# Nanobody mutations against a Lecanorineae thioesterase domain protein

The target is a thioesterase domain-containing protein from Lecanorineae.

Target sequence: MAGGINEYINSHPLSRSLHANPAWAESRPHLRYPESQRKHSLTAATLIGPGRIPVPPLVFLEEGKHLVSISYLSTDLCGHVGIIHGGLLATLLDEGLARCGFSALPNKIGVTANLNINYRNPAPAGSFVVLKAETTKVEGRKVWVKGRIELLGDSIEPGKLLVEAEGLFIEPKYAKSLPKLFAYQKK

Starting nanobody, numbered sequentially along the chain: QVQLQESGGGLVQAGGSLRLSCAASGTILSKYSNGWYRQAPGKEREFVATIYRSGRTNYADSVKGRFTISRDNAKNTVYLQMNSLKPEDTAVYYCAVSDNFLRIGLGGYLYWGQGTQVTVSS

In silico complex, binder last:
């Protein structure tokens, strides 16, 4: 099951198109965390697994400009029956928009200052989704990012729009100390 | 072993130009973001310029229009062309390489060079 999901994501026309573009970097970023930190991560561990997000999202990144993240959202992520919890979508947007914008910050580290979300359509459980983000403004230690989550279409063309967001992310003045502050346990 | 070696620093009069080089071994610079940072005596290290994997660039406001970052993939070297130099540009300049996909909160830099001194006399 996870293998079939992975294969579908990797072979999708959108994935193949982005893979062919050398300006975009491609990864499963949740697999790049040190294990001692990954195991305490909401998005890289707690939400990963059967019934939830069964495979780590496939992410394409044009640093400081665009991000595309492709995921499968299974049945144990619901708010209303059969509908993905809006807070889960907000969590995905928070991380995705942050990853898109942080590389434009001077030290490439930041925190969420504001996340403004508009829910457009219900997100069915058991769906492939794509998160798309775009950095819209950079000013000193601030970056503004807009984003959305859509159903993954059959081809490169977008599926139904589910949710939109705008985020403001700020590099704190203590940015060189951030790794120690966010490293809940270094091993 | 990744190593970054800066060169091209020196003493220059205000209004002059210098070109800094950062030659890399043990990694391929074009797969990552590459940056220049500087640290003046008694001050915190500050951002100067970034060149992304895509080739796009970003600059600190204090150097826009005067400094140009570029990369030569065949030589695995990143450059900083510094024109219209001011005494305020006096600092040790550091080359840096950052991963595209480091976890949020781990910092963005994989490797740093040893630095090269730039001194701009008035």
């Amino acid at each position: 099951m996870a293998g079939g999901i992975n294969e579908y994501i990797n072979s999708h026309p959108l994935s193949r198109s982005l893979h062919a573009n050398p300006a975009w970097a491609e990864s499963r970023p949740h697999l790049r965390y040190p294990e001692s930190q990954r195991k305490h991560s909401l998005t890289a561990a707690t939400l990963i697994g059967p019934g939830r997000i069964p495979v780590p999202p496939l992410v394409f990144l044009e640093e400081g400009k665009h991000l595309v993240s492709i995921s499968y959202l299974s049945t144990d992520l619901c708010g209303h029956v059969g509908i993905i919890h809006g807070g889960l979508l907000a969590t995905l947007l928070d991380e995705g928009l942050a990853r898109c914008g942080f590389s434009a910050l001077p030290n490439k580290i930041g925190v969420t200052a504001n996340l403004n979300i508009n829910y457009r359509n219900p997100a069915p459980a058991g769906s492939f989704v794509v998160l798309k983000a775009e950095t819209t403004k950079v000013e000193g230690r601030k970056v503004w990012v807009k984003g959305r989550i859509e159903l993954l279409g059959d081809s490169i063309e977008p599926g139904k729009l589910l949710v939109e967001a705008e985020g403001l992310f700020i590099e704190p003045k203590y940015a060189k100390s951030l790794p120690k502050l966010f490293a809940y346990q270094k091993k | 072993q990744v190593q970054l070696q800066e060169s091209g620093g020196g003493l220059v009069q205000a209004g002059g130009s210098l070109r800094l080089s950062c030659a890399a071994s043990g990694t391929i610079l074009s797969k990552y973001s590459n940056g220049w940072y500087r640290q003046a005596p008694g001050k915190e290290r500050e951002f100067v310029a970034t060149i992304y994997r895509s080739g796009r660039t970003n600059y600190a406001d204090s150097v826009k229009g005067r400094f140009t970052i570029s990369r030569d993939n065949a030589k695995n070297t990143v450059y900083l062309q510094m024109n219209s130099l001011k005494p305020e540009d006096t600092a040790v300049y550091y080359c840096a390489v950052s991963d595209n996909f480091l976890r949020i909160g781990l910092g963005g830099y994989l490797y740093w060079g040893q630095g090269t001194q730039v001194t701009v006399s008035s």

None of these nanobodies has been made or assayed, so every structure and binding effect below is a prediction.

## Across the CDR loops

Step 1 is Leu102Phe, and it ranks far worse than the starting design. The binder's Leu102, in CDR3, has no persistent contact with the target, yet with phenylalanine there the complex cannot be placed reliably. The contacts don't explain this, though the larger ring may not fit the loop's bound shape.

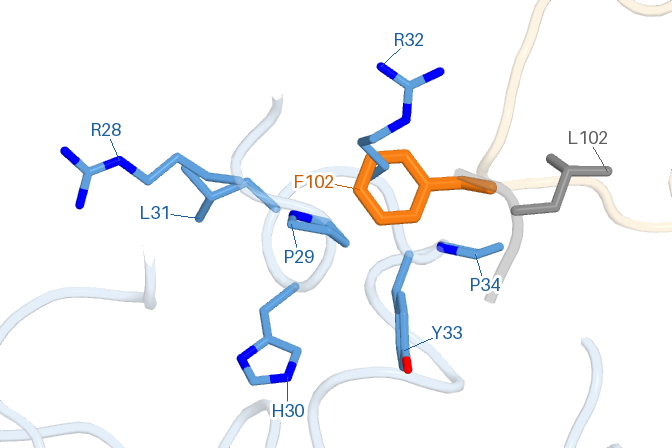
Leu102Phe overlaid on the earlier pose near target Pro29, Arg32 and Tyr33, with the old side chain gray, the new one orange and target residues blue. In every panel, a dashed line is a polar contact in that particular model; the text follows the consensus of the predictions, so the two can differ.

Step 2, Arg53Ile + Gly105Ser + Tyr109Phe, underperforms badly in silico and leaves the binding mode uncertain. In CDR2, Arg53 hydrogen-bonds to target Pro22's backbone and rests against Ala25. In CDR3, Tyr109 hydrogen-bonds to target Pro106's backbone, while Gly105 only grazes target Phe182. Isoleucine and phenylalanine lack side-chain hydrogen-bonding groups, a plausible cost, but no single mutation can be blamed.

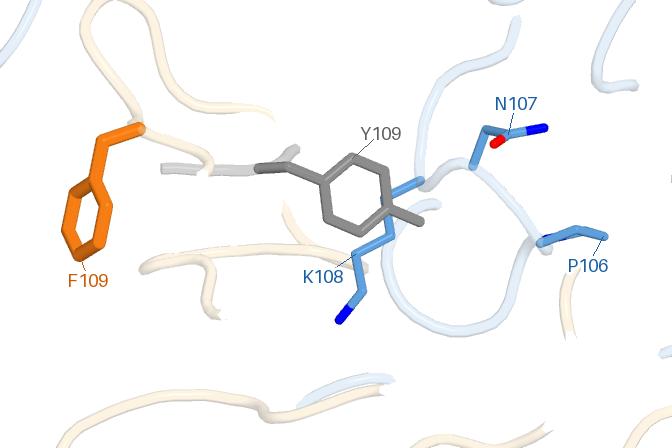
Tyr109Phe overlaid on the earlier pose beside target Pro106, Asn107 and Lys108.

Ser54Thr, step 3, brings a large predicted loss. This CDR2 serine lies against target Ala23, and the threonine variant finds no convincing placement. An extra methyl might crowd the loop, but that light contact hardly accounts for so large an effect.

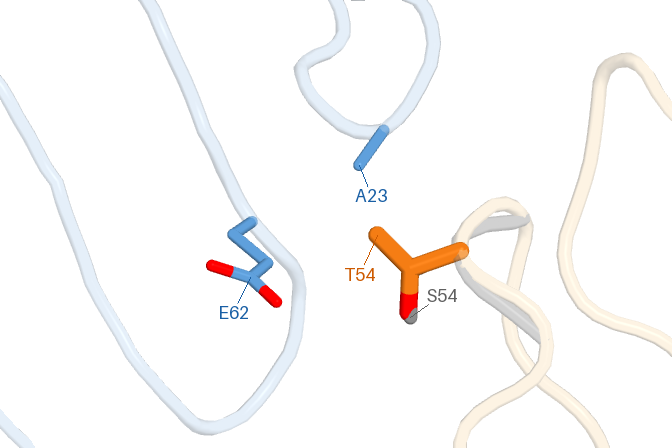
Ser54Thr superimposed on the earlier pose, with target Ala23 and Glu62.

Step 4 combines Ser33Leu + Leu106Trp + Tyr109Asn and ranks much worse, without a dependable model of the complex. Leucine cannot reproduce the hydrogen bond from CDR1's Ser33 to target Glu63. Asparagine lacks the ring that Tyr109 lays against target Asn107 and Lys108, and tryptophan adds bulk where Leu106 just brushes target Pro179. Any of these could be responsible.

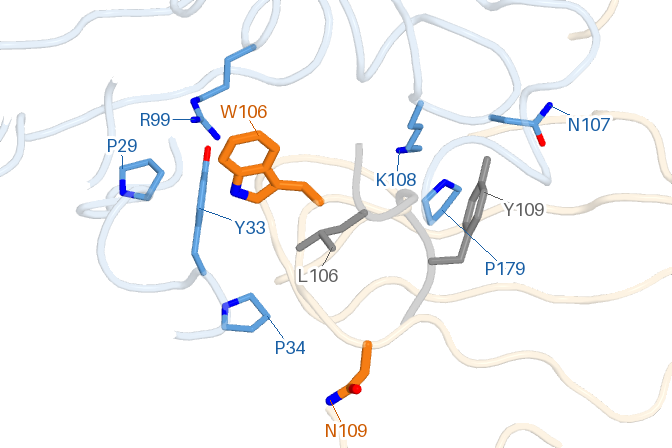
Leu106Trp + Tyr109Asn overlaid on the earlier pose among target Tyr33, Asn107, Lys108 and Pro179.

## CDR3 near target Pro179 and Phe182, and CDR2

In step 5, Gly105Asn gives a predicted loss. Where glycine skims target Phe182, asparagine makes a backbone hydrogen bond to target Tyr33, and the nanobody shifts. Binder Ser33 gains a backbone hydrogen bond to target Glu63, but Ser54, Asn100 and Phe101 lose their packing against target Ala23, Glu63 and Glu26, respectively. The new bonds apparently don't pay for that packing.

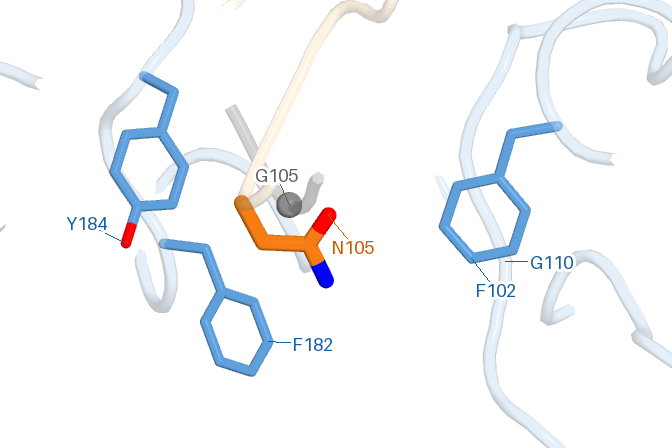
Gly105Asn with target Phe102, Gly110, Phe182 and Tyr184.

Step 6, Tyr52Asp + Ser54Lys + Gly105Met, falls far behind in silico, with no settled binding mode. In CDR2, Tyr52 sits against target Glu63 and Ser103 and hydrogen-bonds to the latter's backbone. Aspartate removes the ring and could bring a negative charge near Glu63. Lysine and methionine also put long side chains where small residues meet target Ala23 and Phe182, so the causes cannot be separated.

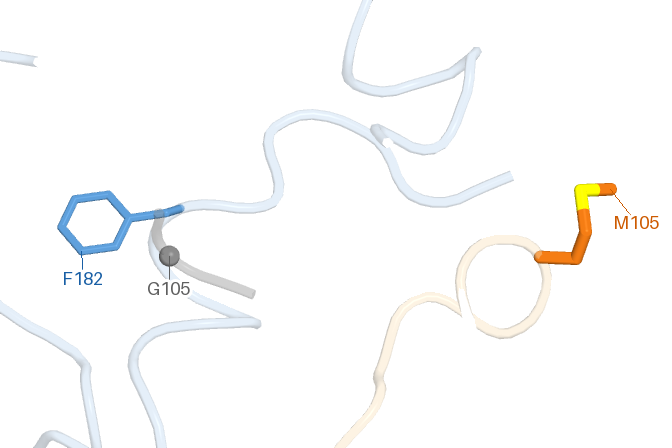
Gly105Met placed on the earlier pose next to target Phe182.

For Leu106Ile, step 7, the predicted loss is again large. Binder Leu106 has only a glancing contact with target Pro179, yet its isomer yields no trustworthy complex. Branching nearer the backbone may disturb CDR3, though the contacts offer no explanation. The starting design is still the running best.

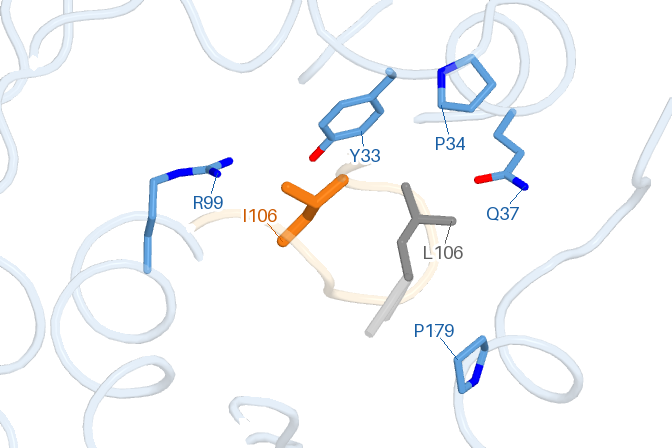
Leu106Ile overlaid on the earlier pose, with target Tyr33, Gln37, Arg99 and Pro179.

## Around target Ser103 and Lys108

Step 8, Ser98Tyr, ranks better and becomes the running best. Ser98, at the base of CDR3, already touches target Lys108. Tyrosine keeps that contact and adds a hydrogen bond to the lysine's backbone, and its ring is a plausible partner for the long aliphatic part of the side chain. Elsewhere, binder Thr50 gains a hydrogen bond to target Lys108, Arg53 gains one to target Trp24's backbone, and Leu102 settles against target Tyr33. Ser54 loses contact with target Ala23.

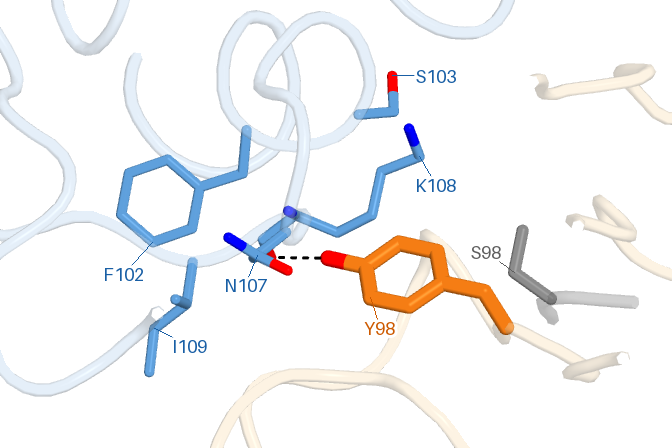
Ser98Tyr beside target Phe102, Ser103, Asn107, Lys108 and Ile109.

Tyr52Leu, step 9, ranks far below the running best, and its placement is uncertain. Leucine stays hydrophobic but offers neither tyrosine's flat surface against target Glu63 and Ser103 nor a hydroxyl for the Ser103 backbone. Together with step 6, this suggests that the ring, the hydroxyl or both matter here.

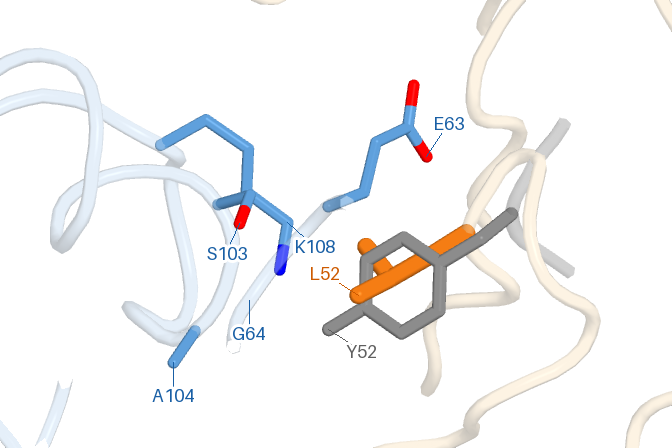
Tyr52Leu with target Glu63, Gly64, Ser103 and Lys108.

Step 10 tries Thr50Glu, which underperforms heavily in silico and gives no reliable complex. Thr50, in CDR2, hydrogen-bonds to target Lys108, so glutamate looks on paper like a route to a salt bridge. It may instead be too long, or too costly to strip of water, at this spot.

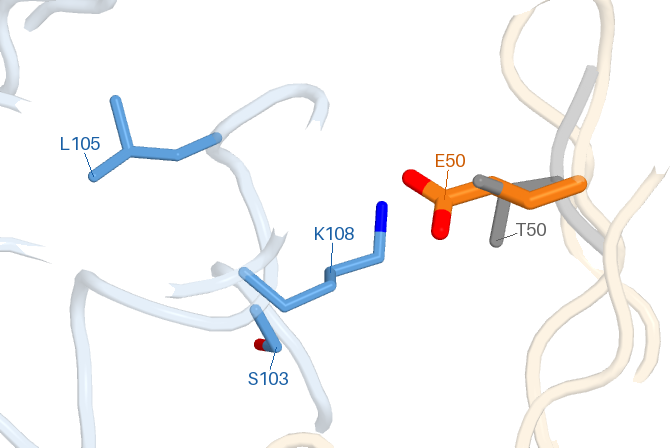
Thr50Glu superimposed on the earlier pose near target Ser103, Leu105 and Lys108.

## CDR3 between the target's strands and Lys108

With Phe101Lys, step 11, comes a large predicted loss. Binder Phe101 nestles against target Ala25, Glu26, Ser27, Pro29, Val59 and Leu61, mostly strand residues, and makes a backbone hydrogen bond to target Arg99. The lysine variant has no clear binding mode. A flexible, charged side chain is probably a poor substitute for a ring on this largely nonpolar patch.

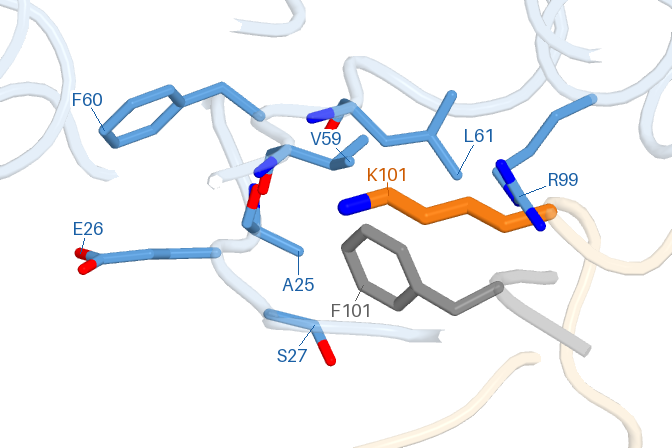
Phe101Lys overlaid on the earlier pose among target Ala25, Glu26, Ser27, Val59 and Leu61.

Step 12, Tyr98Phe, ranks about level with the running best, so tyrosine stays. Phenylalanine still lies against target Lys108 but drops the hydrogen bond to its backbone. That suggests the gain in step 8 comes mainly from the ring, with the hydroxyl adding little.

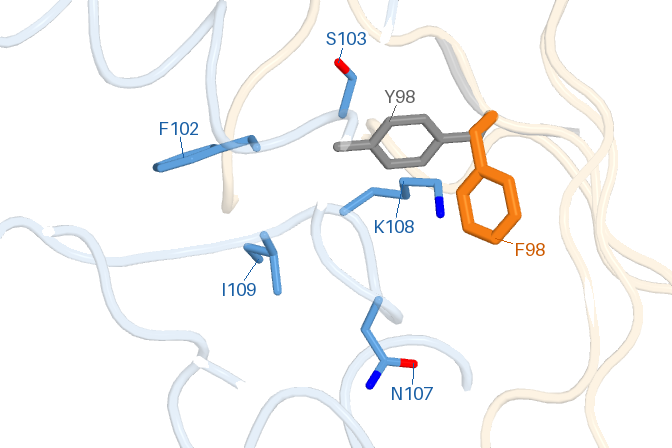
Tyr98Phe beside target Phe102, Ser103, Asn107 and Lys108.

Gly108Gln, step 13, outperforms the running best in silico and replaces it. The binder's Gly108 has no lasting target contact. Glutamine reaches target Phe102 and Lys108, hydrogen-bonds to Ser103, and pairs backbone to backbone with Lys108, so it seems to fill unused space with suitable chemistry. Binder Asn100, Arg103 and Leu106 also gain hydrogen bonds, to target Ser103, Gln37 and Gly110 respectively, while Arg53 loses its bond to target Trp24.

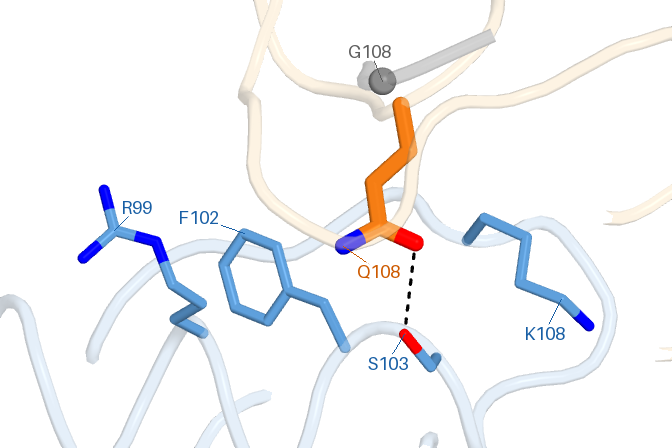
Gly108Gln with target Arg99, Phe102, Ser103 and Lys108.

Step 14, Asn100Phe + Gly105Ser + Gln108Gly, gives a predicted gain, and all three mutations enter the running best. Binder Asn100 touches target Glu63 and Ser103 and hydrogen-bonds to the serine. Phe100 gives up that bond, extends the packing to target Leu61 and Lys108, and makes a backbone hydrogen bond to target Arg99. Ser105 grazes target Ile109 instead of Gln37 and Phe182, and restoring glycine removes the contacts of binder Gln108.

The nanobody also shifts. Its Tyr52 reaches target Gly64, and Leu102 exchanges packing on target Pro29 and Tyr33 for a backbone hydrogen bond to Arg99. Binder Arg103 moves against target Tyr33 and loses a backbone bond to Gln37. The new ring is an appealing explanation for the gain, but this step cannot apportion the credit.

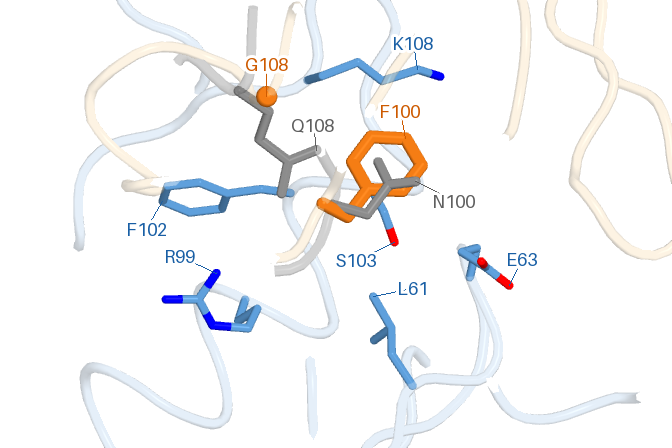
Asn100Phe + Gln108Gly among target Leu61, Glu63, Arg99, Phe102, Ser103 and Lys108.

Phe100Gly, step 15, ranks worse and is dropped. Glycine makes backbone hydrogen bonds to target Glu63 and Arg99, but the packing across Leu61, Glu63, Ser103 and Lys108 disappears. Other contacts rearrange: binder Arg56 gains a salt bridge to target Glu62, for example, while Tyr52 leaves target Gly64. The ring evidently contributes in this background, although the comparison is with glycine rather than the original asparagine.

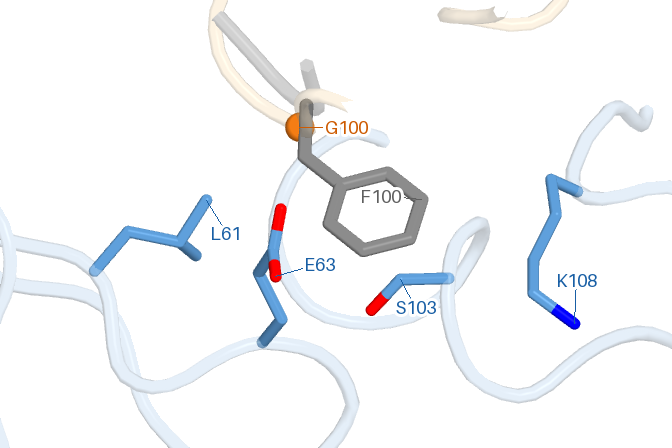
Phe100Gly with target Leu61, Glu63, Ser103 and Lys108.

## What this target wants from a binder

The overall best is the step 14 design, carrying Ser98Tyr + Asn100Phe + Gly105Ser. It ranks far better than the start, and its interface is modelled with confidence.

Final nanobody: QVQLQESGGGLVQAGGSLRLSCAASGTILSKYSNGWYRQAPGKEREFVATIYRSGRTNYADSVKGRFTISRDNAKNTVYLQMNSLKPEDTAVYYCAVYDFFLRISLGGYLYWGQGTQVTVSS

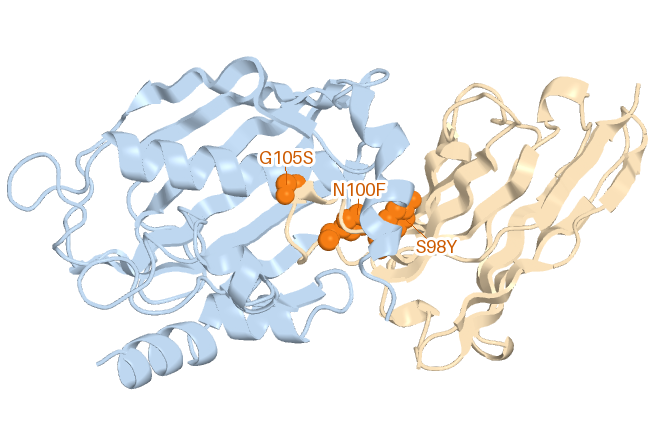
The whole final complex, with the target pale blue, the binder pale orange and side chains that differ from the start as orange spheres.

The predictions favor an aromatic core. In CDR3, that means tyrosine or phenylalanine at 98 against target Lys108, Phe100 spanning target Leu61 to Lys108, and Phe101 on the patch around target Ala25, Val59 and Leu61. In CDR2, they favor Tyr52 between target Glu63 and Ser103, and the small, neutral Thr50 beside target Lys108. Glutamine at binder position 108 helps alongside Asn100, but is untested with Phe100.

Polar contacts surround this core in the final model. Binder Arg53 and Asp99 form salt bridges with target Glu63 and Arg32, respectively, while Tyr109 and framework Tyr37 hydrogen-bond to the backbones of target Asn107 and Pro106. None of these is mutated alone, so their individual value is unknown.

The predictions argue against removing the rings at binder positions 52, 100 and 101, or introducing charge at 50 or 101 just because an oppositely charged target residue is nearby. They also favor keeping Ser54, Leu102 and Leu106, and a small residue at 105: sparse contacts do not make a position safe to mutate, even conservatively.